# Mutating a minibinder against CheX

The target is the chemotaxis protein CheX from Nocardioides.

Target sequence: MHPTTHPAIHVAPGAGDVMAMVNEVWSTFVDAAPLFPTSPIEADRSRSAQVRVTGAWSGMVTLEVSEVAARAVTRHMLAMSEITPEDVTDAIGELVNMIGGNVKSLMPEPSILSLPMVAAGHIAVPSEATEVTRLDLLWHDEPLILRIHSLENDTRSTP

Starting binder sequence: MEIEIVVPNIPSWPPDIRRQSRELMERLKRNYGVDVRLREVGTEPAPAAGLRLLLILKRIYREAARAAA

Co-folded model of the target and the binder:
Amino acid sequence: MHPTTHPAIHVAPGAGDVMAMVNEVWSTFVDAAPLFPTSPIEADRSRSAQVRVTGAWSGMVTLEVSEVAARAVTRHMLAMSEITPEDVTDAIGELVNMIGGNVKSLMPEPSILSLPMVAAGHIAVPSEATEVTRLDLLWHDEPLILRIHSLENDTRSTP
Amino acid sequence: MEIEIVVPNIPSWPPDIRRQSRELMERLKRNYGVDVRLREVGTEPAPAAGLRLLLILKRIYREAARAAA
Repeated sequence: MHPTTHPAIHVAPGAGDVMAMVNEVWSTFVDAAPLFPTSPIEADRSRSAQVRVTGAWSGMVTLEVSEVAARAVTRHMLAMSEITPEDVTDAIGELVNMIGGNVKSLMPEPSILSLPMVAAGHIAVPSEATEVTRLDLLWHDEPLILRIHSLENDTRSTP
Repeated sequence: MEIEIVVPNIPSWPPDIRRQSRELMERLKRNYGVDVRLREVGTEPAPAAGLRLLLILKRIYREAARAAA
């Protein structure tokens, strides 16, 4: 795989492939109940998680879920009704880590995946990042947004 | 301290989750003297159980770190 020298081109995973990967992660690790595509939904209060891919392709994968969904997802993943805020951080982080790993596998190699960052509300992306994929989803009527940003050939970022 | 956790079908877990779980168990033993052992039962594929264990181990690690502080 030769690195591209054409700065205007952003390599992006296909939206259908991303949706299929997200459904597989969800059904395997979270819940058999499906995710449904929806019109864009503005989350009122949310939890966000992000991982960065750095290498031959560089980008970011961000998952934003309503706080209600974040807690429900965590209960499902742990198979426990009693959870702590730290459990939510860990669960949502691992979820974005798995999704990010699958995104990484669709993109040119070699590359590395960062540790996840988790925050209440929104996680900012660099102004030079380009959103190449957006999925607006519902799970049990709660909104989830998955975004993938490309960091065109500015791959020399250090952690 | 010794903790035994019963888990299904470890080979069915995603390799990264298996690796992270093992690393975290090693850190628990090294840093806090908490020896977590896994007892494998069953042969049905159970990849979700691997992730569940990893999340439980992270909770145990936080509790051990707080107790040592």

All structures and binding effects here are computed predictions, not measurements.

1. Mutating the binder from L to W at position 55 and R to K at position 62 is expected to weaken the complex greatly. In the starting design, which remains the current lead, L55 nestles against target M77, L78, D90, A91 and E94, while R62 forms salt bridges with target D87 and D90. The mutant cannot be placed reliably, perhaps because tryptophan is too bulky.

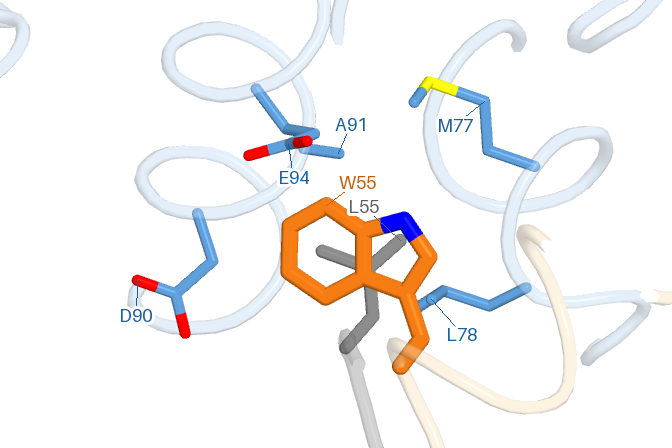
L to W at position 55 near target M77, L78 and A91, with the old side chain gray, the new one orange and target residues blue. Throughout, dashed lines are the polar contacts of just the one model drawn; the text follows the consensus of the predictions, so the two can differ.

2. With L to A at position 51 and L to Q at position 55, predicted affinity drops sharply. Both leucines sit on the binder's second helix, where L51 touches target F29, M77, E94 and M98. No convincing complex forms, plausibly because shrinking one leucine and making the other polar removes too much hydrophobic surface.

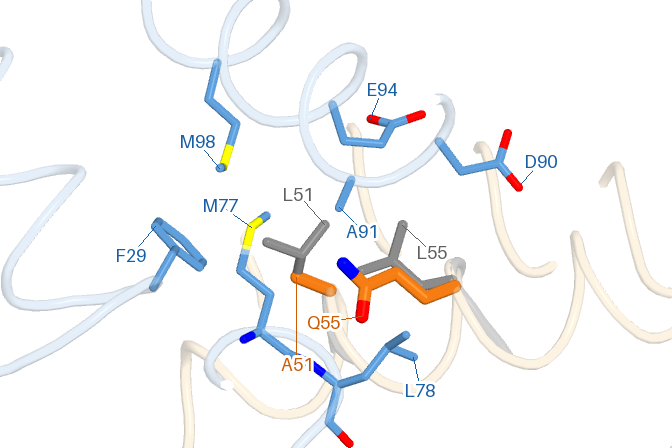
L to A at position 51 and L to Q at position 55, overlaid on the earlier pose near target F29, M77 and E94.

3. L to I at positions 28 and 51 is predicted to be roughly neutral for binding, and the current lead stays. Position 28, on the first helix, has no lasting target contact either way. I51 keeps target F29 and M98 but gives up M77 and E94, suggesting some tolerance at this position.

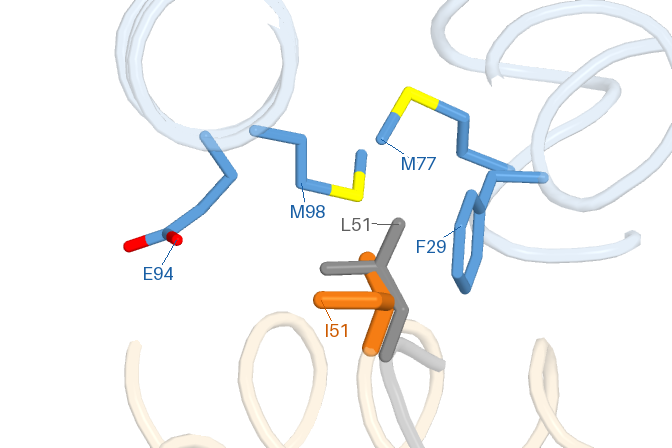
L to I at position 51, beside target F29, M77, E94 and M98.

4. L to V at position 54, R to H at position 59 and R to E at position 62 are expected to leave a much weaker complex. The current lead's R59 pairs with target D87, and its R62 with target D87 and D90. The mutant has no dependable binding mode. Histidine is mostly uncharged, and glutamate probably repels this acidic patch.

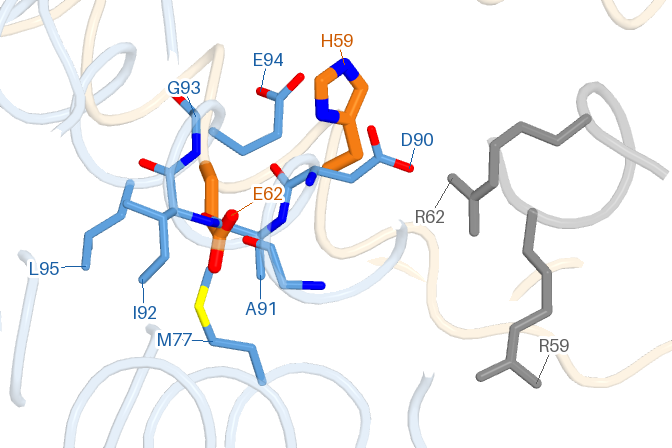
R to H at position 59 and R to E at position 62, overlaid on the earlier pose with target D90, A91 and E94.

5. After I to Y at position 17, R to V at position 52 and R to K at position 66, computed affinity is far lower. Y17 gains a hydrogen bond to target E94, but valine cannot reproduce R52's hydrogen bonds to the backbone of target M77 and L78. Binder P14 and P47 also lose their packing, while position 66 stays unengaged.

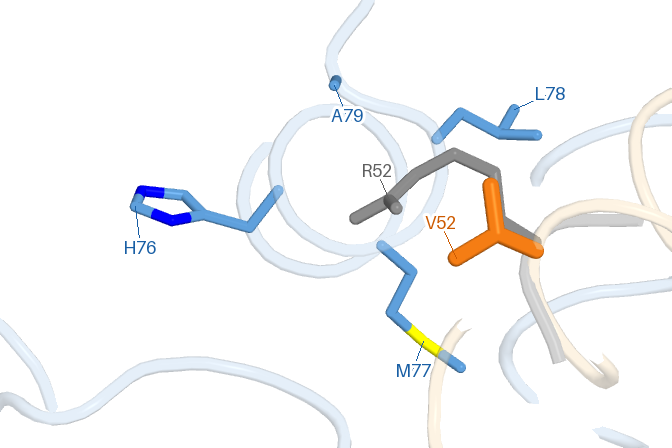
R to V at position 52, beside target M77, L78 and A79.

6. L to Y at position 51, K to E at position 58 and R to M at position 59 are predicted to be highly unfavorable for binding. The mutant's placement is uncertain. K58 normally pairs with target E94 and R59 with target D87, so reversing one charge and deleting the other probably hurts, whatever the larger tyrosine does.

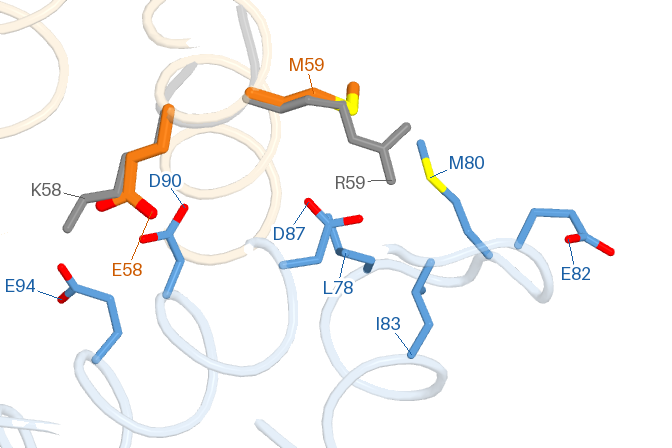
K to E at position 58 and R to M at position 59, overlaid on the earlier pose near target D87, D90 and E94.

7. R to M at position 52, R to A at position 59 and R to Y at position 66 are expected to destabilize the complex severely. No clear arrangement emerges. Methionine cannot donate R52's hydrogen bonds to the target backbone, and alanine cannot replace R59's salt bridge, so either loss may contribute.

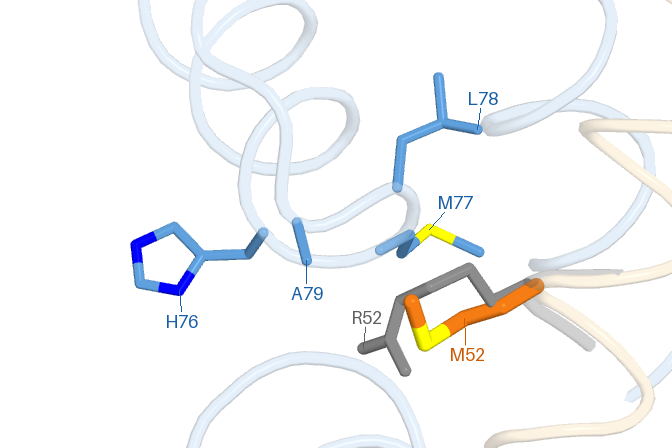
R to M at position 52, overlaid on the earlier pose near target M77, L78 and A79.

8. R to L at position 59 and R to K at position 62 send predicted affinity steeply down. The mutant finds no settled position on CheX. Lysine preserves the charge at position 62, but that seems insufficient once both arginines facing target D87 are gone.

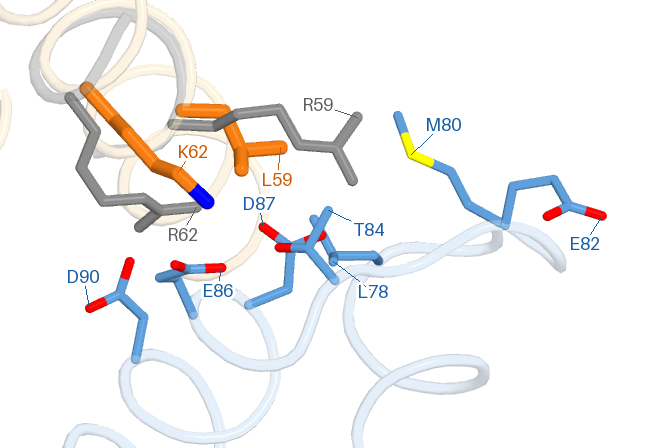
R to L at position 59 and R to K at position 62, overlaid on the earlier pose near target E86, D87 and D90.

9. I to Y at position 17, R to L at position 18 and Q to R at position 20 are predicted to be favorable for binding, and this mutant becomes the current lead. Q20 only grazes target E94 and N97, whereas R20 forms a salt bridge with that glutamate. Y17 makes only light contact, position 18 remains unengaged, and binder P47 loses target F29. The new charge pair from the first helix is a likely explanation, though no mutant isolates it.

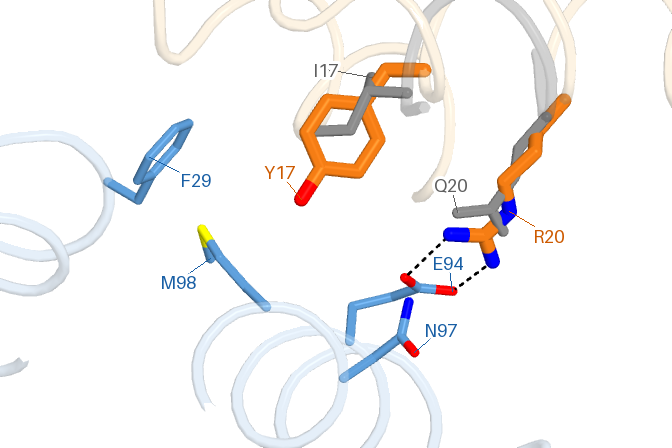
Q to R at position 20 and I to Y at position 17, beside target F29, E94, N97 and M98.

10. Y to V at position 17, P to K at position 47 and R to Y at position 52 are expected to weaken the complex substantially. In the current lead, P47 rests on target T28 and R52 bonds to the backbone of target M77. Disturbing these contacts may explain why the mutant lacks a well-defined fit.

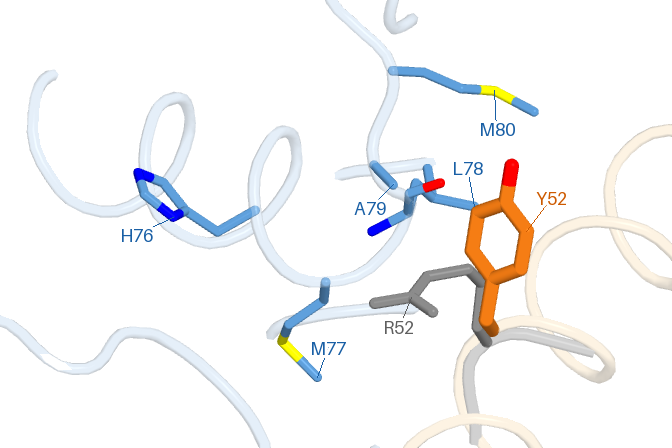
R to Y at position 52, overlaid on the earlier pose near target M77, L78 and A79.

11. With A to D at position 48, K to L at position 58 and R to K at position 59, modelled affinity falls a long way. D48 still touches target F29, but L58 loses the salt bridge to target E94. K59 still pairs with target D87, yet lacks arginine's hydrogen bond to the backbone of target E82, suggesting that more than charge matters there.

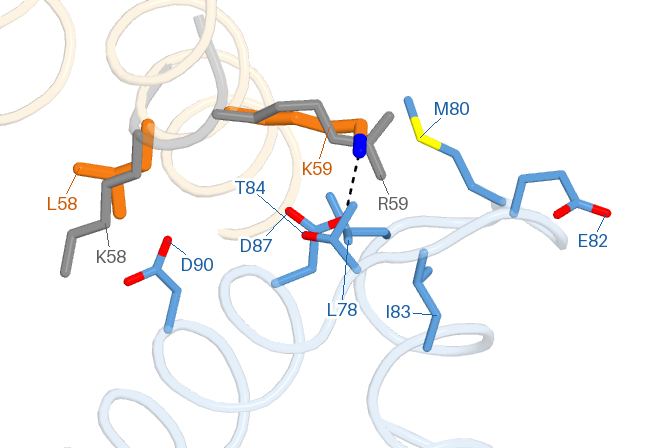
K to L at position 58 and R to K at position 59, beside target E82, D87 and D90.

12. R to L at position 20 and I to P at position 56 are predicted to be very unfavorable for binding. No trustworthy pose results. Leucine cannot form R20's salt bridge to target E94, and proline may distort the second helix where I56 meets target M80.

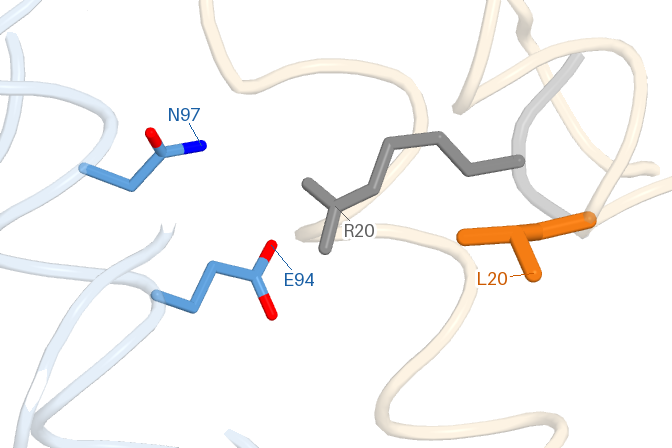
R to L at position 20, beside target E94 and N97.

13. L to F at position 54, R to K at position 59 and R to Y at position 62 are expected to loosen the complex greatly. Y62 hydrogen-bonds to target D90 but forfeits the salt bridges, K59 loses the backbone bond to target E82, and K58 switches its pairing from target E94 to D90. Firmer contacts from F54 and Y17 to target E94 apparently cannot compensate.

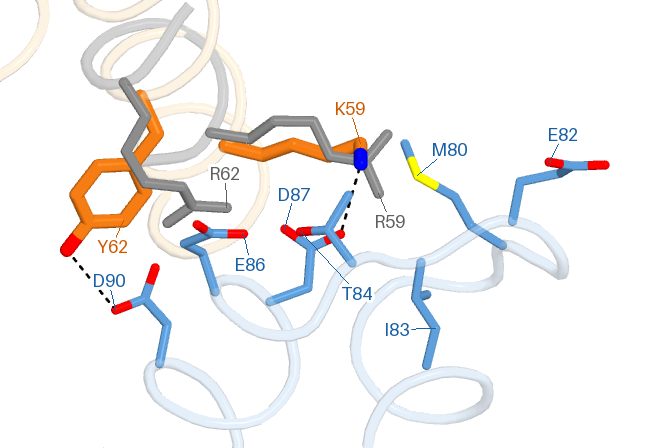
R to K at position 59 and R to Y at position 62, beside target E82, D87 and D90.

14. L to W at position 51, R to M at position 52 and L to Y at position 54 lower predicted affinity sharply. The binding geometry is unresolved. Large rings may crowd the surface around target F29 and E94, while methionine cannot keep R52's bond to the backbone of target M77.

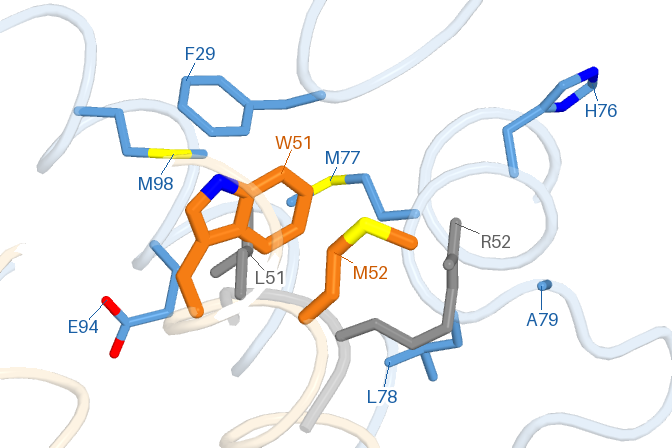
L to W at position 51 and R to M at position 52, beside target F29, M77 and E94.

15. R to E at position 30 and L to V at position 51 are predicted to favor binding, and both carry forward into the current lead. Position 30 has no stable target contact before or after. V51 lets go of target F29 and M77 but keeps target E94, which gains a hydrogen bond from binder Y17 and closer packing from binder L54. The smaller valine may let its neighbors settle in, although E30 could also contribute.

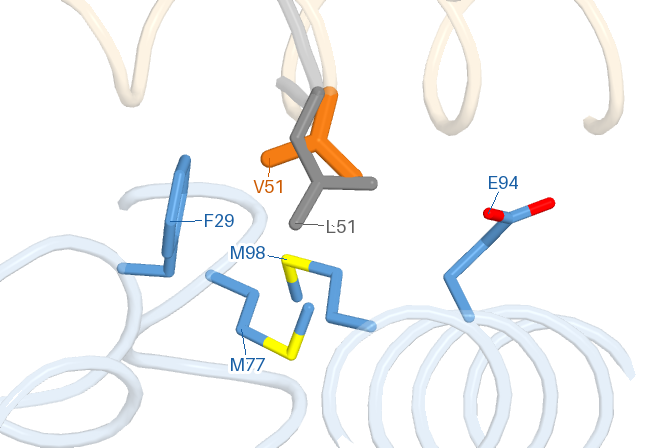
L to V at position 51, beside target F29, M77, E94 and M98.

16. R to N at position 20, K to S at position 58 and R to K at position 59 are expected to make the complex far weaker. The mutant does not dock convincingly. R20 and K58 both pair with target E94, and their short, neutral replacements probably leave that charge without a partner.

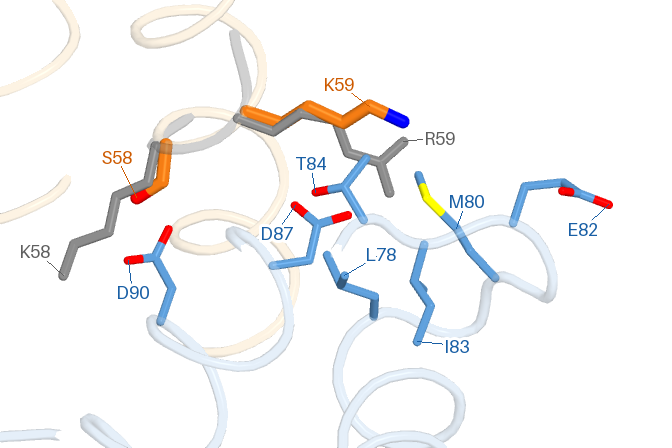
K to S at position 58 and R to K at position 59, overlaid on the earlier pose near target E82, D87 and D90.

17. After V to F at position 51 and R to Y at position 52, computed affinity plunges. No reliable orientation appears. Adjacent rings may fit poorly where compact V51 meets target E94 and flexible R52 lies along target L78 and A79.

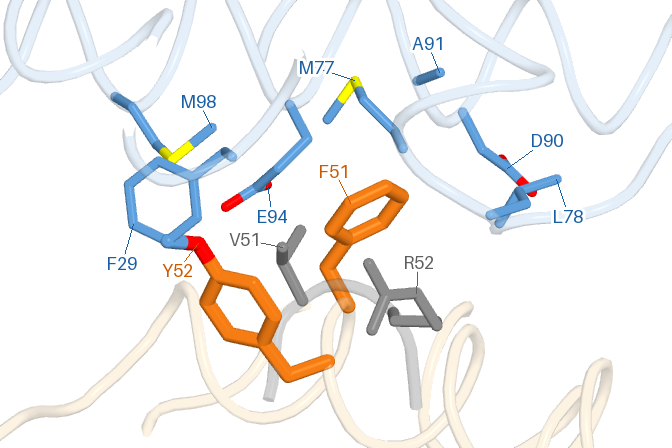
V to F at position 51 and R to Y at position 52, beside target F29, M77, L78 and E94.

18. Y to I at position 17, L to R at position 18 and R to P at position 52 are predicted to be strongly unfavorable for binding. I17 loses the hydrogen bond to target E94, and position 18 still makes no steady contact. P52 retains only target L78 and may strain the helix, consistent with binder P47, V51 and R59 also losing contacts.

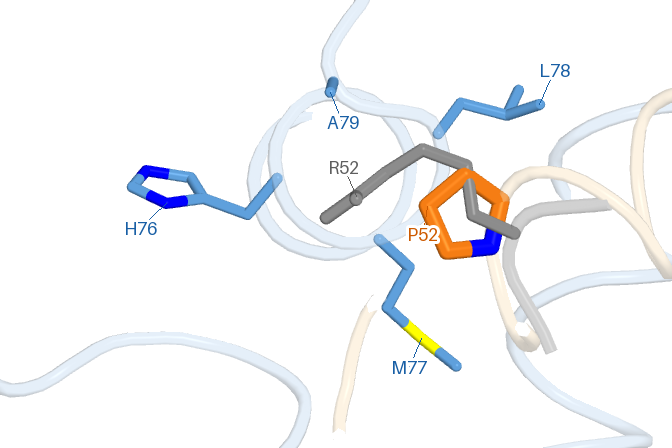
R to P at position 52, beside target M77, L78 and A79.

19. R to Y at position 52 and R to V at position 66 are expected to weaken the complex severely. Y52 leans on target M77 without bonding to its backbone. R66 forms a salt bridge with target E86 in the current lead, which valine cannot do. Binder V51 and L54 also lose their packing against target E94.

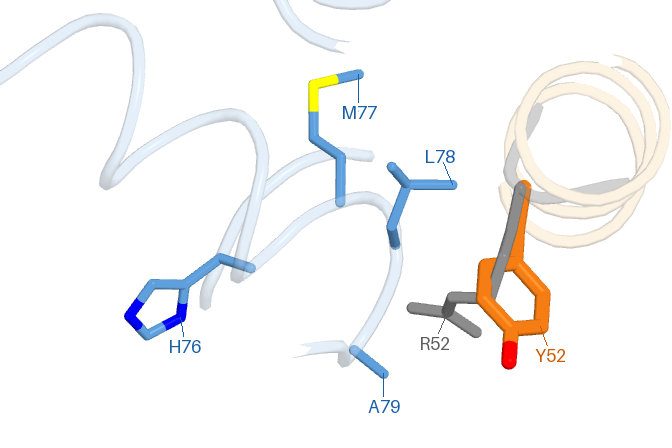
R to Y at position 52, beside target H76, M77, L78 and A79.

The best design overall is mutant 15, predicted to bind far better than the start. It carries Y17, L18, R20, E30 and V51.

Final sequence: MEIEIVVPNIPSWPPDYLRRSRELMERLKENYGVDVRLREVGTEPAPAAGVRLLLILKRIYREAARAAA

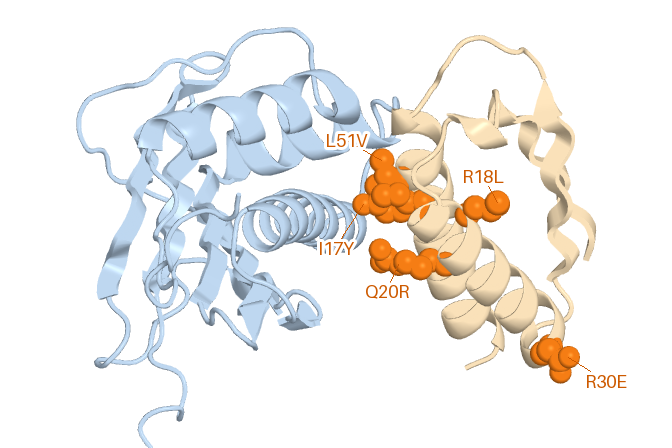
The whole final complex, with the target pale blue, the binder pale orange and side chains that differ from the start as orange spheres.

The predictions favor a binder that meets CheX's acidic helix with positive charges: R20 and K58 for target E94, R59 and R62 for the target's D87 and D90 patch, and R66 for target E86. Arginine seems especially suitable at binder positions 52 and 59, where it hydrogen-bonds to the target backbone, and tyrosine at position 17 can add a bond to target E94.

For packing, they favor aliphatic side chains: L55 against target M77, L78 and A91, I56 against target M80, and L54 and a compact V51 against target E94. Binder P14, P47 and A48 cover the target's T28 and F29 patch.

Because the mutations come in groups, individual blame is uncertain. Still, the predictions argue against aromatic rings at binder positions 51, 52, 54 and 55, prolines in the middle of the second helix, and neutral or acidic replacements for the positive residues that face the target.